The target is a SPOR domain-containing protein from Microbulbifer. Its binding site is a group of β-strands and neighboring loops, where an exposed strand edge lies beside hydrophobic side chains bordered by charged and polar ones.

Target sequence: MMADDEPEWQRIMVRGSLNTPDPVLQEVQRLEELGKVKDVVILESYPLQIWFSSDFETAQKLKSLSNKYSSSR

Starting minibinder, 75 residues: SPGTIRISRAGLQPALRYVLRNASTRGEQRRLILEIAREIIRAKRLSPKRARLFARAFFFAMLEEVDEYLRAVRQ

The two are predicted to dock like this:
């Protein structure tokens, strides 16, 4: 399951949504609880900057989610 | 979560104002942002790993905020 997680982990930033509650932030937090995201730093800019470490697949899912909300503007 | 570093809007806005008031060049902006980052790292007692992760995020985020502010107030 997490037999070799250090070589796969990369550092990513995604923007939050403009919604409250913020579904991008909620998903990052959910994935952190599952161990798929770590080392989270949140800067409350507008929209949020959410920095984290994850594997490529998780990062792509979160980037896609973030883009979904940014394009609605 | 106990591992999450979070800087509130209430903390970011005074930092941005301080940088804008006290730095007239890009080099000065960068130096002040790093000084603020070090103060936050000390106040939050961040471990070396967490300090490095925070400082990188804070540095780029603050420079972006400076640029956004300056674009918004263009004369």
């Amino acid at each position: 399951m997490m037999a070799d997680d250090e070589p796969e982990w990369q550092r990513i930033m995604v923007r939050g949504s403009l919604n409250t509650p913020d579904p991008v932030l909620q998903e990052v937090q959910r994935l952190e609880e599952l161990g798929k995201v770590k080392d989270v730093v949140i800067l409350e800019s507008y929209p949020l900057q959410i920095w984290f470490s994850s594997d490529f697949e998780t990062a792509q899912k979160l980037k896609s989610l973030s883009n979904k909300y940014s394009s609605s503007r | 979560s106990p591992g999450t570093i979070r800087i509130s809007r209430a903390g970011l806005q005074p930092a941005l104002r301080y940088v804008l008031r006290n730095a007239s060049t890009r080099g000065e902006q960068r130096r002040l942002i790093l000084e603020i980052a070090r103060e936050i790292i000390r106040a939050k007692r961040l471990s070396p790993k967490r300090a490095r992760l925070f400082a990188r995020a804070f540095f780029f985020a603050m420079l972006e905020e400076v640029d956004e502010y300056l674009r918004a107030v263009r004369q």

All structures and binding effects described here come from computation, and none has been measured.

At the start, binder Ile5 and Ile7 pair through backbone hydrogen bonds with the target stretch from Val40 to Glu44, while the binder's third helix lies across target Arg11, Trp51 and Gln49. Each mutant is made from, and compared with, the best design so far, called the template.

Q: Binder Lys49, in the third helix, forms a salt bridge with target Asp39 but sits near the like-charged target Lys38. What does K49H do?

A: Predicted affinity holds steady, and the template stays. His49 hydrogen-bonds to Asp39, while binder Arg9 loses its bond to the backbone of target Ser45. Giving up an attraction and a repulsion together may roughly cancel out.

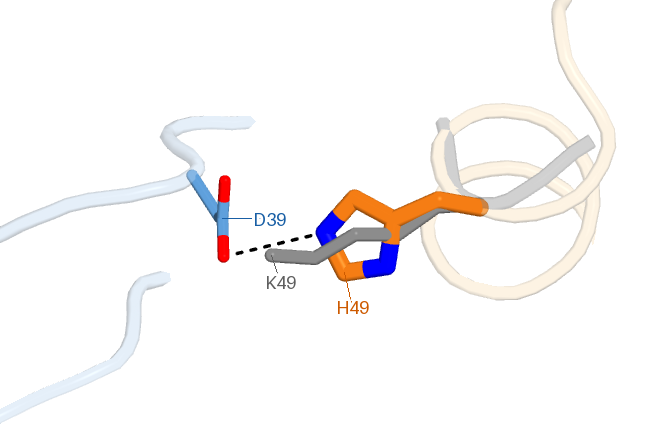
K49H beside target Asp39, with the old side chain in gray, the new one in orange and the target in blue. These views use one predicted model apiece and draw its polar contacts as dashes; a bond that most other predictions lack is treated as absent in the text.

Q: Binder Arg9, in the first helix, hydrogen-bonds to target Glu44 and Ser45 and rests against Tyr46. How does R9G fare?

A: It scores below the template and has no reliably modelled pose. Glycine removes the side chain and favors a helix less, and either effect could be responsible.

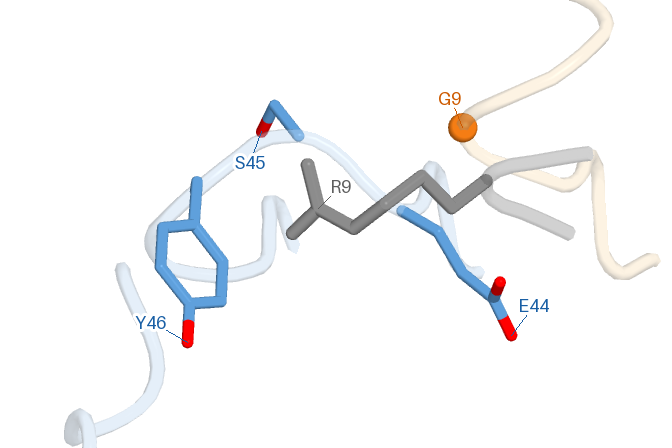
R9G with target Glu44, Ser45 and Tyr46.

Q: Binder Phe58, in the third helix, only grazes target Leu43. What follows from F58E?

A: Predicted affinity decreases sharply, and the binding arrangement becomes uncertain. So slight a contact hardly explains the loss. The ring may support the binder's own fold, or a carboxylate may be costly in hydrophobic surroundings.

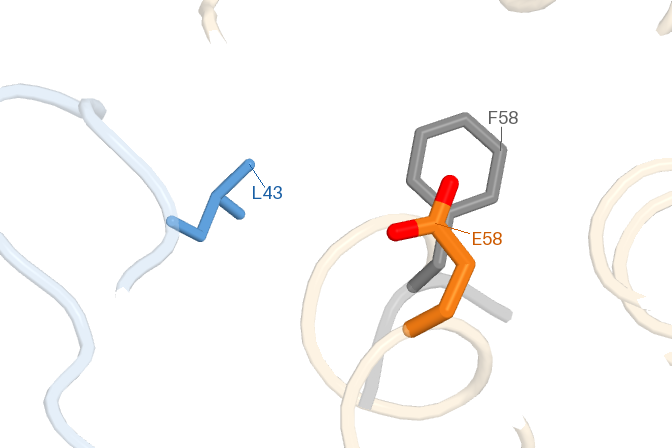
F58E near target Leu43.

Q: Ser1, at the binder's N-terminus, hydrogen-bonds to target Glu32. What happens with S1N?

A: The mutant scores level with the template and is set aside. Asn1 also bonds to Glu32, so either small polar side chain appears to serve.

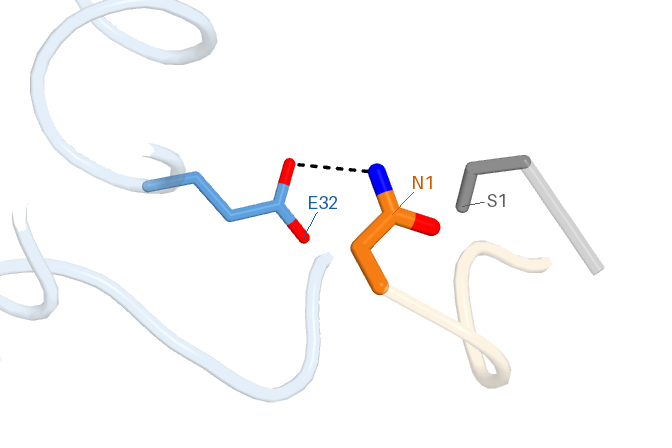
S1N with target Glu32, the old binder superimposed on the new pose.

Q: Binder Phe54, in the third helix, makes marginal contact with target Val41. What comes of adding a hydroxyl through F54Y?

A: Little change in affinity is expected, and the template stands. Tyr54 has no consistent target contact, and binder Arg9 loses its hydrogen bonds to target Glu44 and Ser45. This suggests that the cost of R9G comes from something besides those bonds.

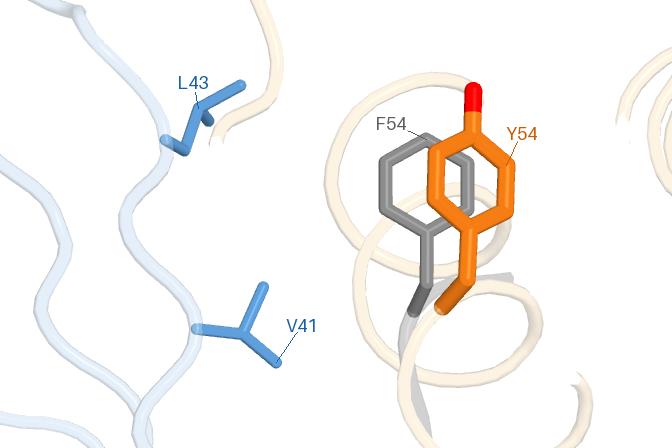
F54Y with target Val41 and Leu43.

Q: Binder Ser8, in the loop after the strand, brushes target Glu44. Where does S8N rank?

A: About even with the template, which is retained. Asn8 remains at the fringe of Glu44. Binder Arg9 loses its bonds to the target backbone, and binder Glu64 its bond to target Gln49, so these links seem to contribute little.

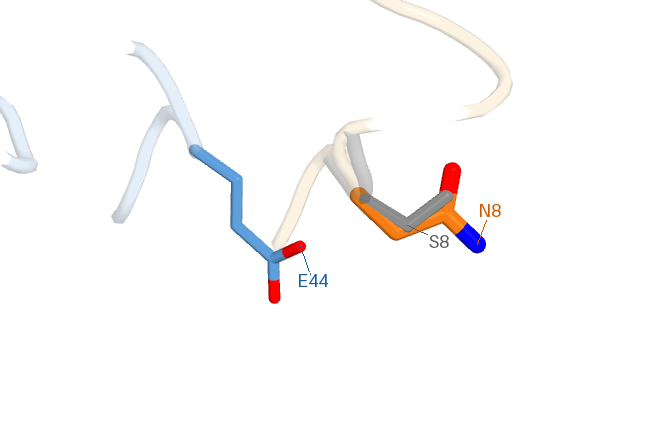
S8N beside target Glu44.

Q: Arg6, on the binder's strand, lies against target Ile42 and Glu44 and forms a salt bridge with the latter. What if R6E reverses its charge?

A: The mutation is expected to reduce affinity and is dropped. No dependable pose emerges, but the likely cause is that an attraction to Glu44 becomes a repulsion between carboxylates.

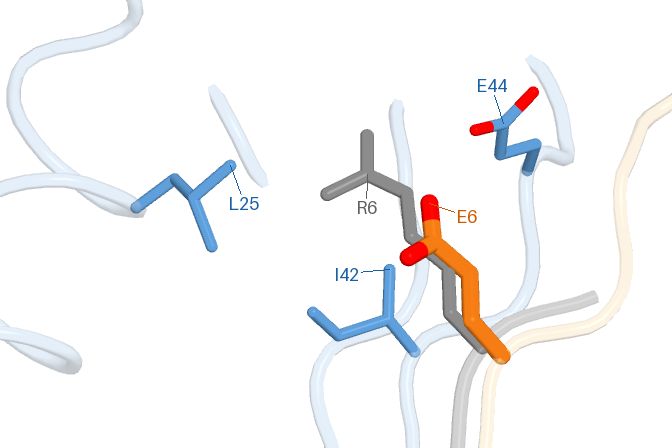
R6E with target Leu25, Ile42 and Glu44.

Q: Binder Glu65, in the third helix, just reaches target Ser45. What is the effect of E65Q?

A: Predicted affinity increases greatly, and this mutant becomes the template. Gln65 still only skims Ser45, but binder Arg56 now meets target Trp51, and binder Phe60 meets target Met13. Removing a negative charge near the loop bearing target Glu44 may let the helix settle more closely.

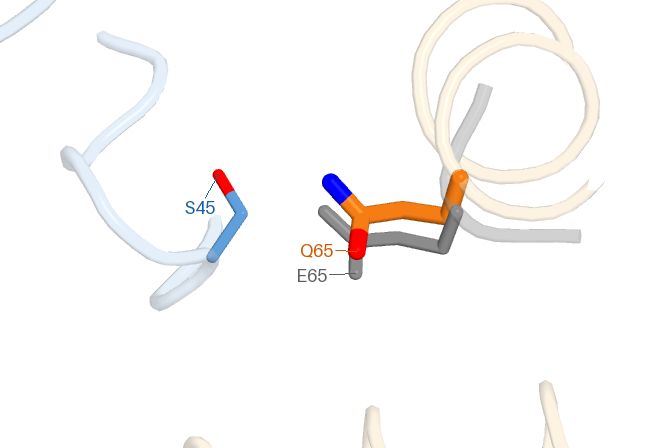
E65Q near target Ser45.

Q: Binder Phe59, also in the third helix, has no persistent contact with the target. How does F59L compare?

A: It scores above the template and is carried forward with E65Q. Leu59 has no regular target partner either, and binder Arg56 loses its contact with target Trp51. The contacts do not explain the gain, which might arise from packing within the binder.

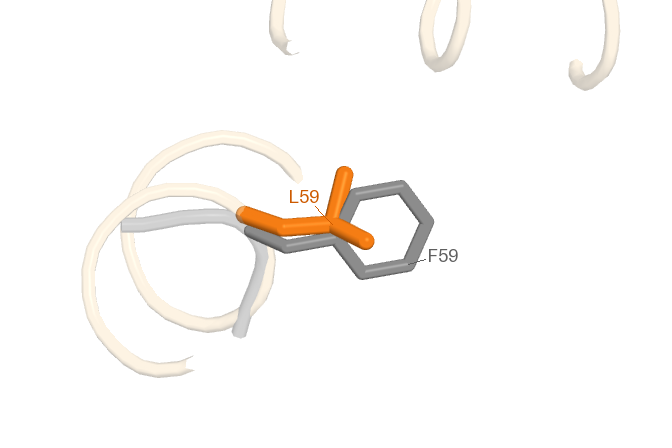
F59L, with no target residue near enough to draw.

Q: Binder Ala61, in the same helix, lightly touches target Leu43 and Gln49. What does the larger, polar side chain of A61N do?

A: It is expected to enhance affinity substantially, and it joins the template. Asn61 fits against Leu43 and Gln49 and hydrogen-bonds to target Ser45 and Gln49. Elsewhere, binder Thr4 gains a bond to target Glu32 and binder Leu12 reaches Ser45, while binder Arg6 keeps only its salt bridge to target Glu44, losing the packing there. The amide probably fills space that alanine leaves empty while satisfying the polar groups around it.

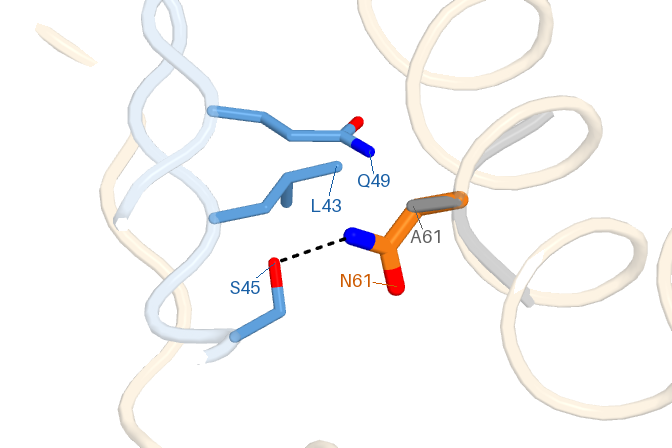
A61N with target Leu43, Ser45 and Gln49.

Q: Binder Thr4, just before the strand, now bonds to target Glu32 and leans on Val40 and Ile42. What about T4N?

A: Predicted affinity is essentially unchanged, so threonine stays. Asn4 keeps the Glu32 bond and the Val40 contact but lets go of Ile42, which seems dispensable as a partner for this position.

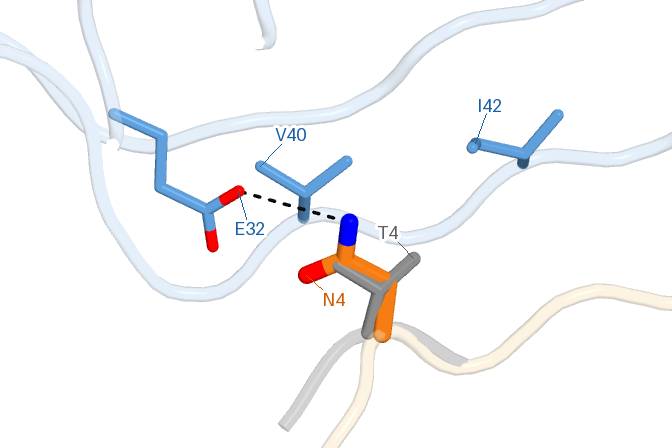
T4N with target Glu32, Val40 and Ile42.

Q: Binder Lys49 still pairs with target Asp39 near Lys38, and in this template it also touches target Asp4. What does the charge reversal K49E bring?

A: The mutant scores alongside the template and is not adopted. Glu49 makes no lasting target contact. Taken with K49H, this suggests that the salt bridge offers little net benefit in a patch of mixed charge.

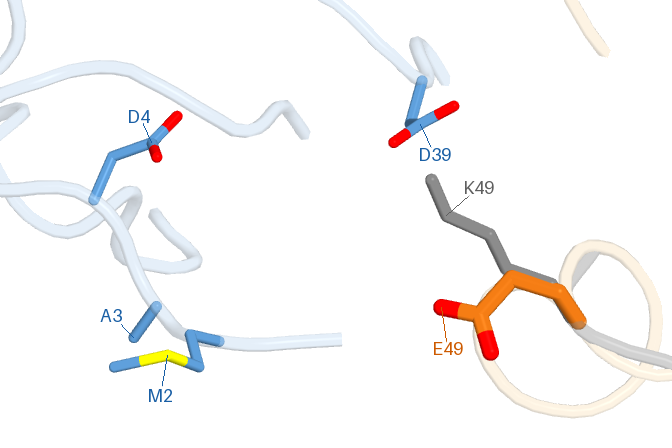
K49E with target Met2, Ala3, Asp4 and Asp39.

Q: Binder Phe60, in the third helix, nestles against target Met13, Gln49 and Trp51. How does F60Y turn out?

A: No appreciable shift in affinity is predicted, and phenylalanine remains. Tyr60 touches the same residues, so the shared aromatic ring probably does the work.

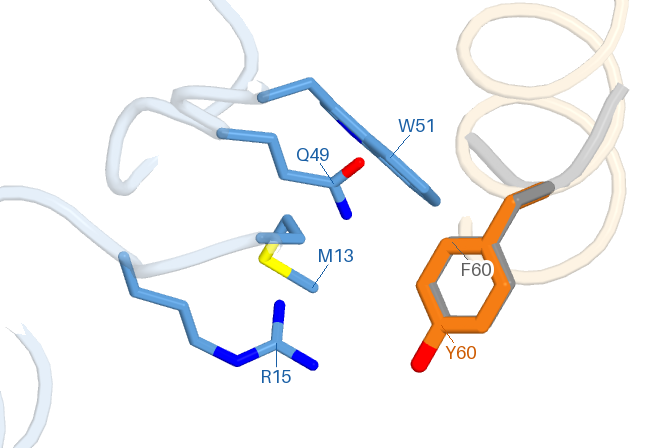
F60Y with target Met13, Arg15, Gln49 and Trp51.

Q: Binder Ala57, one helical turn from Asn61, sits against target Trp51. What happens when A57F places a ring there?

A: The mutant scores far below the template, and its pose cannot be assigned with confidence. Alanine probably allows a close approach to Trp51 that leaves no room for phenylalanine, however well the two rings might suit each other chemically.

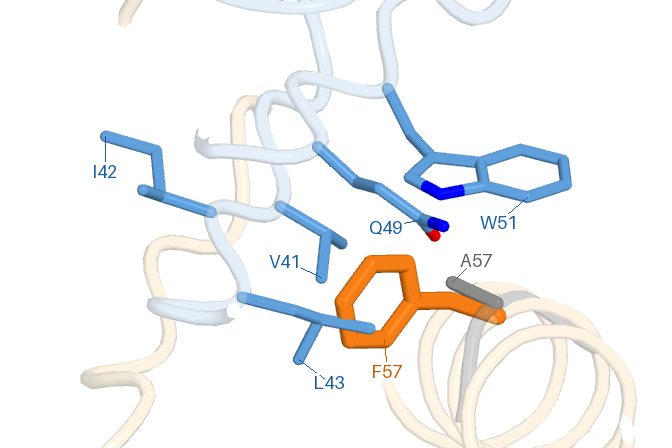
A57F superimposed on the template's pose, with target Val41, Ile42, Leu43, Gln49 and Trp51.

Q: Binder Arg6 currently contacts target Ile42 and keeps its salt bridge to Glu44. Where does R6Y land?

A: Predicted affinity stays about the same, and arginine is kept. Tyr6 lies along both residues and hydrogen-bonds to Glu44. Read with R6E, this implies that a positive charge is optional: a large hydrogen-bond donor serves, whereas an acid is disfavored.

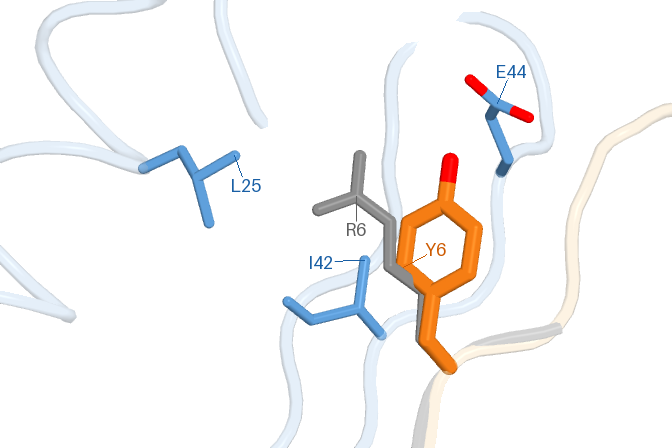
R6Y with target Leu25, Ile42 and Glu44.

Q: Binder Ile7 pairs its backbone with target Ile42 and Glu44 and sets its side chain against Leu43. What results from I7Q?

A: Predicted affinity decreases steeply, with no trustworthy pose, and the template is unchanged. Glutamine has the same backbone groups, so the loss probably reflects isoleucine's hydrophobic contact with Leu43 and its β-branched preference for a strand.

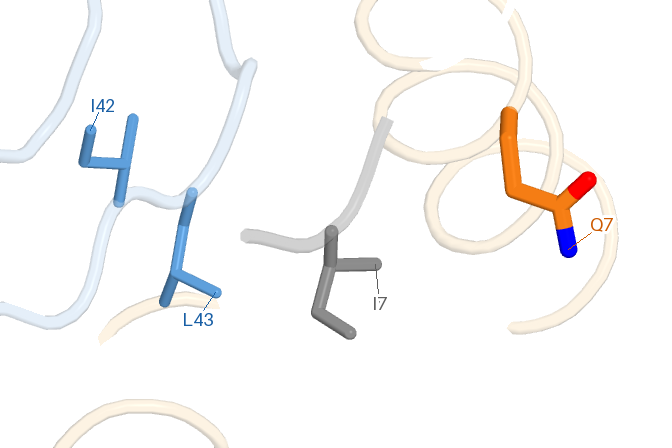
I7Q superimposed on the template's pose, with target Ile42 and Leu43.

The best design overall is F59L+A61N+E65Q, which scores far above the start and has a confidently predicted interface.

Its sequence: SPGTIRISRAGLQPALRYVLRNASTRGEQRRLILEIAREIIRAKRLSPKRARLFARAFLFNMLEQVDEYLRAVRQ

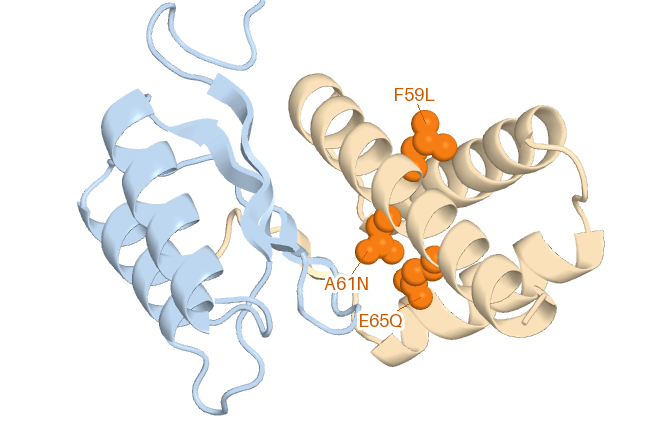
The final complex, with the target in pale blue, the binder in pale orange and the side chains of F59L+A61N+E65Q as orange spheres.

What, then, does this target want? The predictions favor a binder strand paired with target Val40 to Glu44, with Ile5 and Ile7 covering target Val41 and Leu43. Between them, arginine or tyrosine at binder position 6 suits target Glu44, and just beyond, arginine is preferred to glycine at position 9.

On the binder's third helix, they favor a small Ala57 against target Trp51, an aromatic ring at position 60 over target Met13 and Trp51, and Asn61 bonding to target Ser45 and Gln49. Binder Phe58, Leu59 and a neutral Gln65 are preferred despite having little or no direct contact, while positions 1, 4, 8, 49 and 54 tolerate the substitutions tried. The predictions argue against glutamate at binder positions 6, 58 and 65, a bulky ring at 57, and a polar side chain such as glutamine in place of Ile7.